# Shaping a minibinder for a ribosomal subunit interface protein

A tyrosine stands out on this site of the ribosomal subunit interface protein, its ring lying between a phenylalanine and a pair of acidic residues. The starting binder, a 66-residue miniprotein, lays two helices across this surface.

Target sequence: MQVIVESKNLEVTKAIREFAEKQARKLSKLSGRITRIRLFLETIPKKRNDPHANTVTYEVEVPGKNVVITSKAVDMYEAIVAATNTAARRMRKQFEKKITKRRSKIEEE

Starting binder: QNNSPASDRADIRWITVVIRRVRRRRARRAAAAGGNPSPEAREADRNDRDALRILIEILTKLLAAQ

The predicted pose of the binder on its target:
């Protein structure tokens, strides 16, 4: 599984990168089918403590479907936490929904 | 290889603030649950616990490099 961290309007420090990568690794424990996780970190200039100033977008690649989650927060660390938790909840719902018996015969050609 | 000293200092400051905020959030959630947290509250607490572990690890590394 690959983890890619990209940014806009923000210098991604080693600390931010390590936190983002370790948070993303939590998702891989939920599913072995995840092939890539891409985090896009963005900071928007703010005049005050703006709760929307930091944005994290998770793009989780799973065979057959990509899951995209966006969260915003007053600082980048909180934005990473919020996005990770939302992605984990979203992934859990998909697996609990289970594709019951739709693994019906693969049509041969 | 570390970031610049100024970047490290800023990270230390922000991580310290976030740790305090997450700990306070956990305490408020526990008080509101009164010993019987909902499944959602239990999940939120686990997520905060996991985040704290990582934040403390990173903070420790940053402080050791000072």
């Amino acid at each position: 599984m690959q983890v890619i961290v990209e940014s806009k309007n923000l210098e991604v420090t080693k600390a931010i990168r390590e936190f983002a990568e370790k948070q993303a690794r939590k998702l891989s424990k939920l599913s072995g089918r995840i092939t890539r996780i891409r985090l896009f970190l963005e900071t928007i200039p703010k005049k005050r403590n703006d709760p929307h100033a930091n944005t994290v977008t998770y793009e989780v690649e799973v065979p057959g479907k990509n899951v995209v989650i966006t969260s915003k927060a007053v600082d980048m660390y909180e934005a990473i936490v919020a996005a990770t938790n939302t992605a984990a909840r979203r992934m859990r719902k998909q697996f609990e929904k289970k594709i019951t018996k739709r693994r019906s015969k693969i049509e041969e050609e | 290889q570390n970031n610049s000293p100024a970047s490290d200092r800023a990270d230390i400051r922000w991580i310290t603030v976030v740790i305090r905020r997450v700990r306070r959030r956990r305490a408020r959630r526990a008080a509101a649950a009164g010993g019987n947290p909902s499944p959602e509250a239990r999940e939120a607490d686990r997520n905060d616990r996991d985040a704290l572990r990582i934040l403390i690890e990173i903070l420790t590394k940053l402080l050791a490099a000072q």

All structures and outcomes here come from computation, and none from experiment. Each round makes replacements in the binder and compares the result with the best design so far, initially the starting one.

## Leu55Phe

Leu55, on the binder's second helix, rests against the target's Phe19 and Tyr77. What happens when it becomes aromatic too?

The replacement is predicted to diminish binding. Phenylalanine keeps both neighbors and also reaches the target's Val81, so the extra contact does not pay off. Its rigid ring may fit less comfortably than leucine.

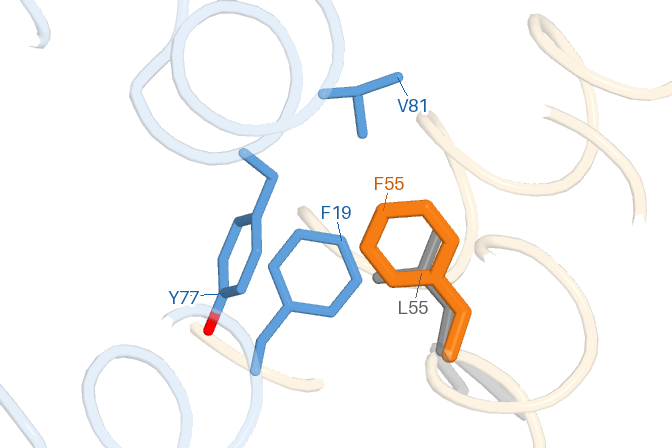
Leu55Phe beside Phe19, Tyr77 and Val81, with the old side chain gray, the new one orange and target residues blue. Here and below, any dashes link polar atoms that lie close in one sampled model; the text counts only contacts that most of the models share.

## Leu55Trp

How does tryptophan fare in Leu55's place against the target's Phe19 and Tyr77?

Predicted binding is again diminished. Trp55 also reaches Val81, but the binder's Asp11 loses its hydrogen bond to Tyr77, and its Arg21 sits less closely against the target's Glu78. The bulk probably nudges the first helix out of position.

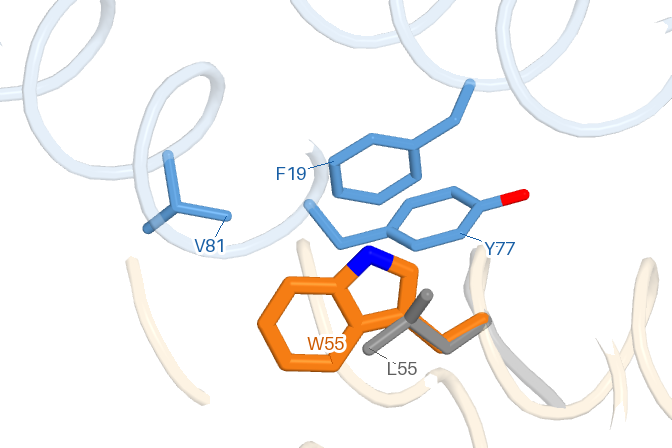
Leu55Trp with the target's Phe19, Tyr77 and Val81.

## Val18Ala/Leu55Arg

Val18, on the binder's first helix, touches the target's Tyr77 and Glu78, while Leu55 meets Phe19 and Tyr77. What follows from shrinking one and charging the other?

The pair is predicted to diminish binding greatly, and no reliable bound arrangement emerges. Alanine offers less nonpolar surface and arginine brings charge to a greasy patch, but their effects cannot be separated.

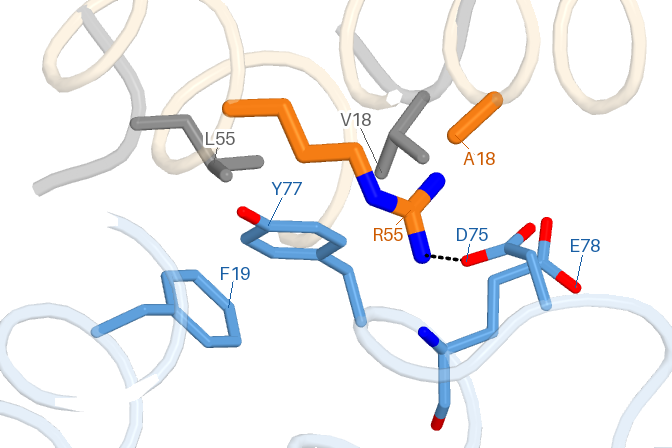
Val18Ala/Leu55Arg with the target's Phe19, Asp75, Tyr77 and Glu78.

## Asp11Ala

The binder's Asp11, on the first helix, hydrogen-bonds to the target's Thr13 and Tyr77 and lies against Ala15. Does its carboxylate matter?

Removing it is predicted to diminish binding. Alanine only grazes Ala15, and the binder's Trp14, Val18 and Asn47 each give up an interaction. The aspartate likely helps hold the helices in register with the target.

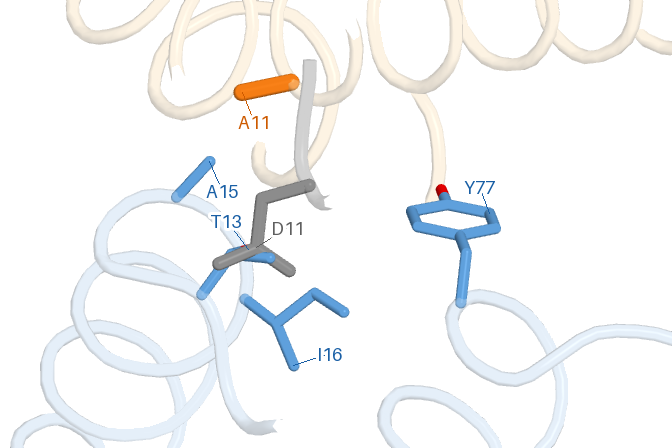
Asp11Ala with the target's Thr13, Ala15, Ile16 and Tyr77.

## Leu55Lys

What does lysine do on its own where Leu55 touches the target's Phe19 and Tyr77?

Binding is predicted to diminish sharply, and the binder cannot be placed with confidence. Burying a charge among nonpolar side chains means stripping away its water, a cost this patch probably cannot repay.

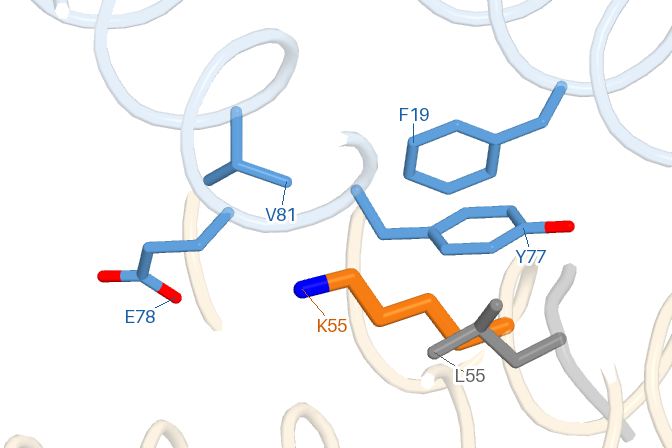
Leu55Lys with the target's Phe19, Tyr77, Glu78 and Val81.

## Asp11Glu/Arg21Lys

Asp11 hydrogen-bonds to the target's Thr13 and Tyr77, and the binder's Arg21 forms salt bridges with Asp75 and Glu78. Is keeping each charge enough?

Together these replacements diminish predicted binding. Glu11 holds Thr13 but loses Tyr77 and Ala15, while Lys21 holds Glu78 but loses Asp75. Length and shape seem to matter alongside charge, though either change could be responsible.

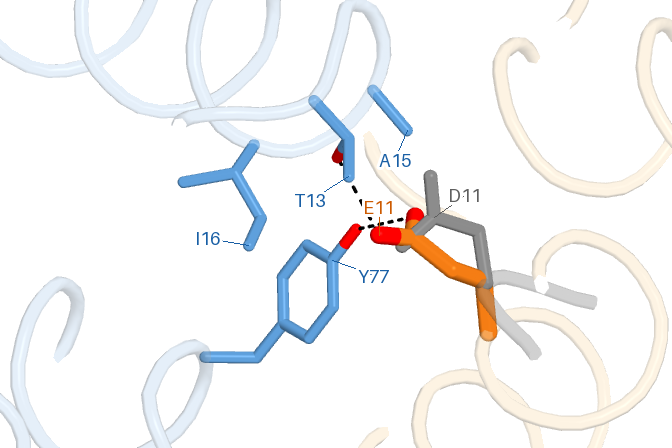
Asp11Glu with the target's Thr13, Ala15, Ile16 and Tyr77.

## Asn47Phe

Asn47, on the binder's second helix, hydrogen-bonds to the target's Lys26 and touches Asn85. What comes of trading its amide for a ring?

The trade is predicted to boost binding, and this becomes the best design so far. Phe47 nestles against the target's Lys26, Leu27, Leu30, Thr84 and Ala88. Covering that largely nonpolar surface plausibly outweighs the lost hydrogen bond. Elsewhere, Leu55 slips off Tyr77.

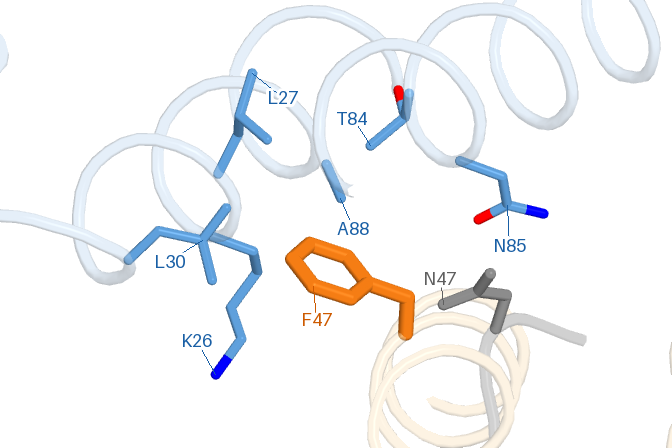
Asn47Phe with the target's Lys26, Leu27, Leu30, Thr84, Asn85 and Ala88.

## Arg53Glu

Arg53, on the binder's second helix, has no lasting contact with the target. Does reversing its charge make a difference?

Predicted binding is essentially unchanged, and the replacement is not kept. Glu53 also stays clear of the target, which likely explains the indifference.

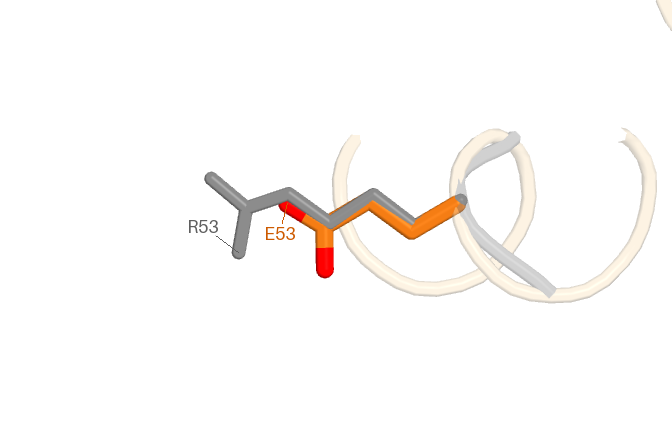
Arg53Glu, with no target residue near enough to draw.

## Leu62Phe

Leu62, near the end of the binder's second helix, just brushes the target's Ala15. What would phenylalanine do here?

It is predicted to diminish binding greatly. Phe62 presses on Ala15, but the binder's Ile58 loses that same residue and Asp11 loses its hydrogen bond to Tyr77. Although Leu55 regains Tyr77, the larger side chain may crowd this end of the interface.

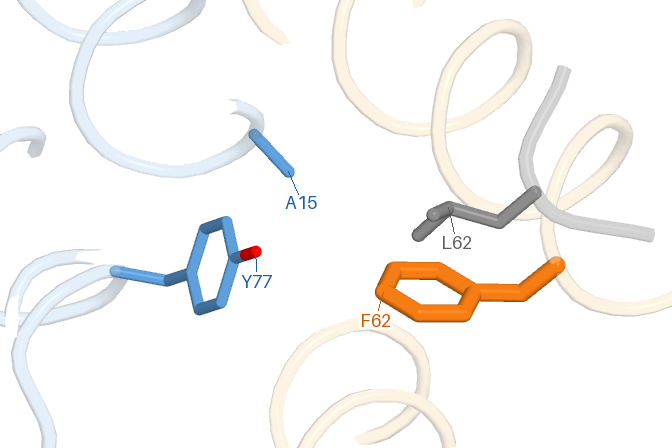
Leu62Phe with the target's Ala15 and Tyr77.

## Leu55Lys alongside Phe47

In the best design so far, Leu55 leans on the target's Phe19 alone. How does lysine fare in this setting?

Once more, predicted binding is steeply diminished, with no dependable placement of the binder. The added surface at Phe47 apparently cannot offset a charge at position 55.

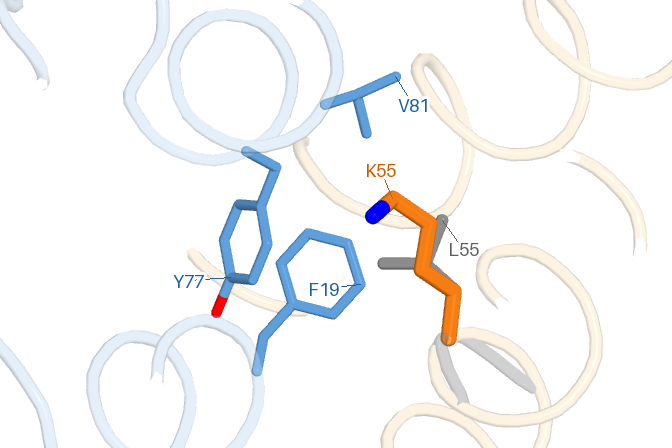
Leu55Lys laid onto the earlier design's pose, with the target's Phe19, Tyr77 and Val81.

## Trp14Gln/Phe47Asn

Trp14, on the binder's first helix, covers the target's Val74, Asp75 and Tyr77, while Phe47 occupies the patch around Leu27 and Leu30. What if both rings give way to amides?

The combination is predicted to boost binding and becomes the best design so far. Gln14 touches only Tyr77, and the restored Asn47 hydrogen-bonds to Lys26 and Asn85. The binder's Arg25 regains its salt bridge with Glu78, and Leu55 returns to Tyr77.

This design differs from the starting one only by Trp14Gln, so the gain over the start belongs to that replacement. A smaller, polar side chain may suit the spot beside Asp75 and let the helices settle.

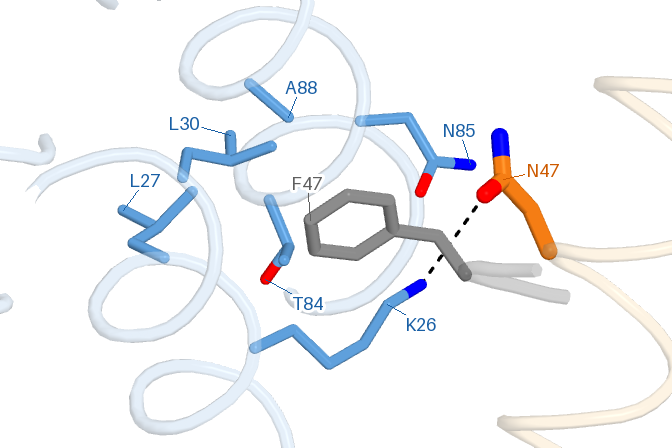
Phe47Asn with the target's Lys26, Leu27, Leu30, Thr84, Asn85 and Ala88.

## Arg21Thr

The binder's Arg21 pairs with the target's Asp75 and Glu78. What is the effect of a short, neutral side chain?

Threonine is predicted to diminish binding. It scarcely reaches Glu78, the salt bridges vanish, and Leu55 loses Tyr77. This acidic pair seems to call for both reach and positive charge.

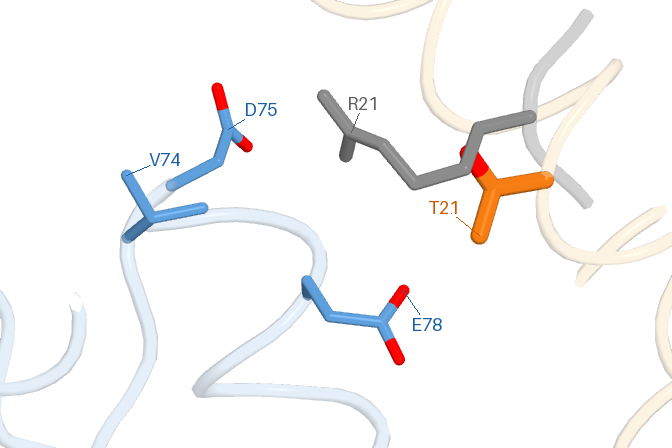
Arg21Thr with the target's Val74, Asp75 and Glu78.

## Gln1Ala/Arg25Lys

Gln1, at the binder's tip, has no steady partner, whereas Arg25 on the first helix forms a salt bridge with the target's Glu78. How do alanine and lysine compare?

They diminish predicted binding. Neither keeps a stable hold on the target, and Arg21 loses its bridge to Asp75. Lysine's shorter reach is a plausible cause, but a contribution from Gln1Ala cannot be excluded.

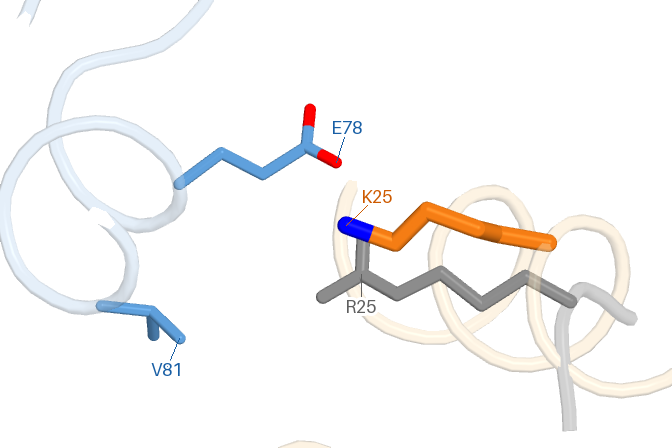
Arg25Lys with the target's Glu78 and Val81.

## Leu62Arg

Leu62 makes only glancing contact with the target's Ala15. What does a long, positive side chain bring?

Binding is predicted to diminish. Yet Arg62 hydrogen-bonds to the backbone of the target's Lys14, lies against Lys14 and Ala15, and forms a salt bridge with Glu18. These contacts do not explain the loss, though phenylalanine's result also suggests that larger residues fit poorly here.

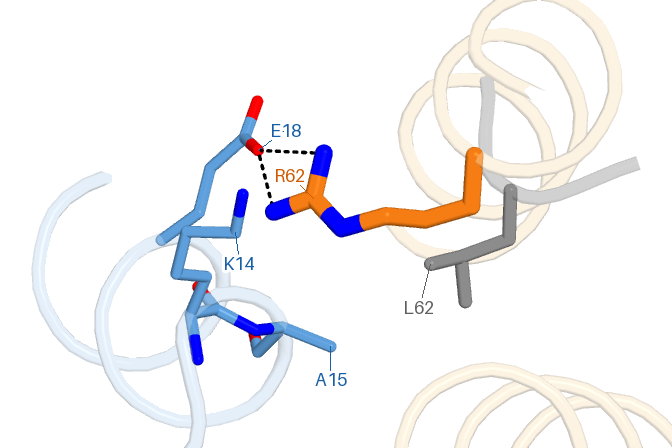
Leu62Arg with the target's Lys14, Ala15 and Glu18.

## Leu55Glu/Ile58Asp

Leu55 touches the target's Phe19 and Tyr77, and the binder's Ile58, one turn along, touches Ala15, Glu18 and Phe19. What happens if both become acidic?

Predicted binding is diminished severely, and no trustworthy complex is found. Carboxylates probably suit the surface around Phe19 poorly, and Glu18 may repel them. Neither replacement can be singled out.

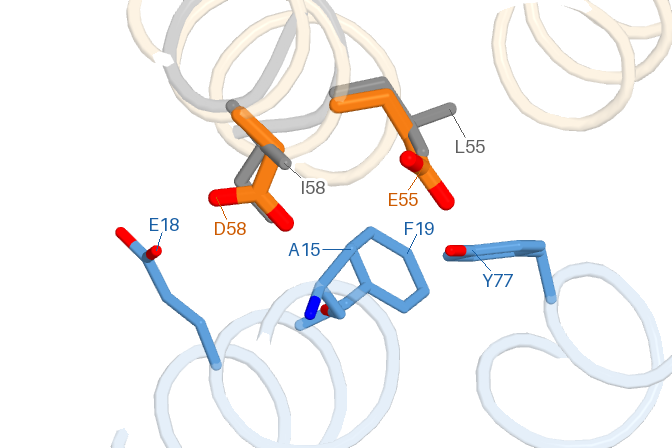
Leu55Glu/Ile58Asp laid onto the earlier design's pose, with the target's Ala15, Glu18, Phe19 and Tyr77.

## Gln1Phe

Gln1 sits in the binder's opening loop without a regular target contact. Does a ring there change anything?

It is predicted to diminish binding. Phe1 finds no steady partner either, so the contacts leave this result unexplained.

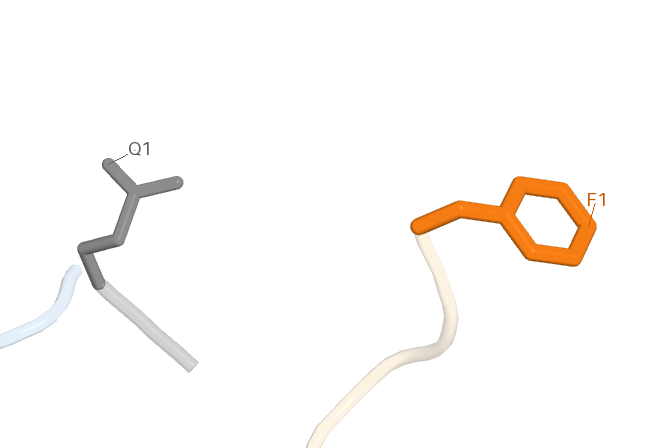
Gln1Phe, with the old binder laid onto the new pose and no target residue near enough to draw.

## What does this target want from a binder?

The best design overall is the starting binder with Trp14Gln alone. It is predicted to boost binding greatly over the start, and its interface is modelled with confidence.

Final binder: QNNSPASDRADIRQITVVIRRVRRRRARRAAAAGGNPSPEAREADRNDRDALRILIEILTKLLAAQ

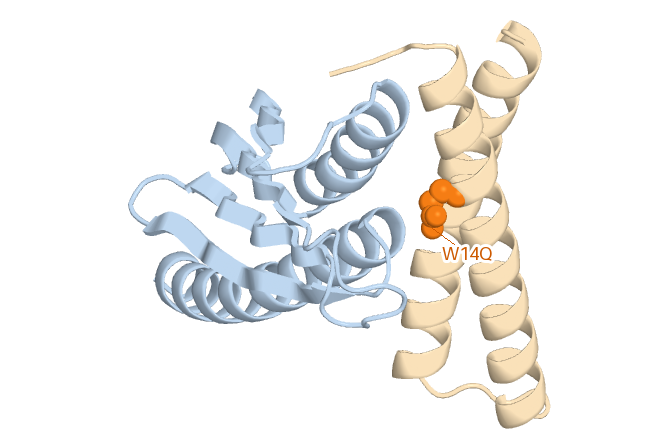
The final complex, with the target pale blue, the binder pale orange and the changed side chain, Gln14, as orange spheres.

The predictions favor a center of aliphatic side chains around the target's Phe19 and Tyr77. The binder's Leu55 spans the two rings and outperforms every alternative tried. Ile15 and Val18 support it at Tyr77, and Ile54 and Ile58 at Phe19, although none of these was varied alone.

Around that center, the predictions favor polar residues of the right length: Asp11 by the target's Thr13, glutamine over tryptophan at position 14, and arginines at 21 and 25 facing the acidic patch of Asp75 and Glu78. Position 47 accepts asparagine or phenylalanine. The ring helps when Trp14 is present but was never tried with Gln14. Position 53 tolerates either charge.

The changes to avoid, by these predictions, are charge or aromatic bulk at position 55, larger side chains at 62, and the loss of the charged groups at 11 and 21. Added contacts alone are a poor guide, since several replacements touch more of the target while diminishing predicted binding.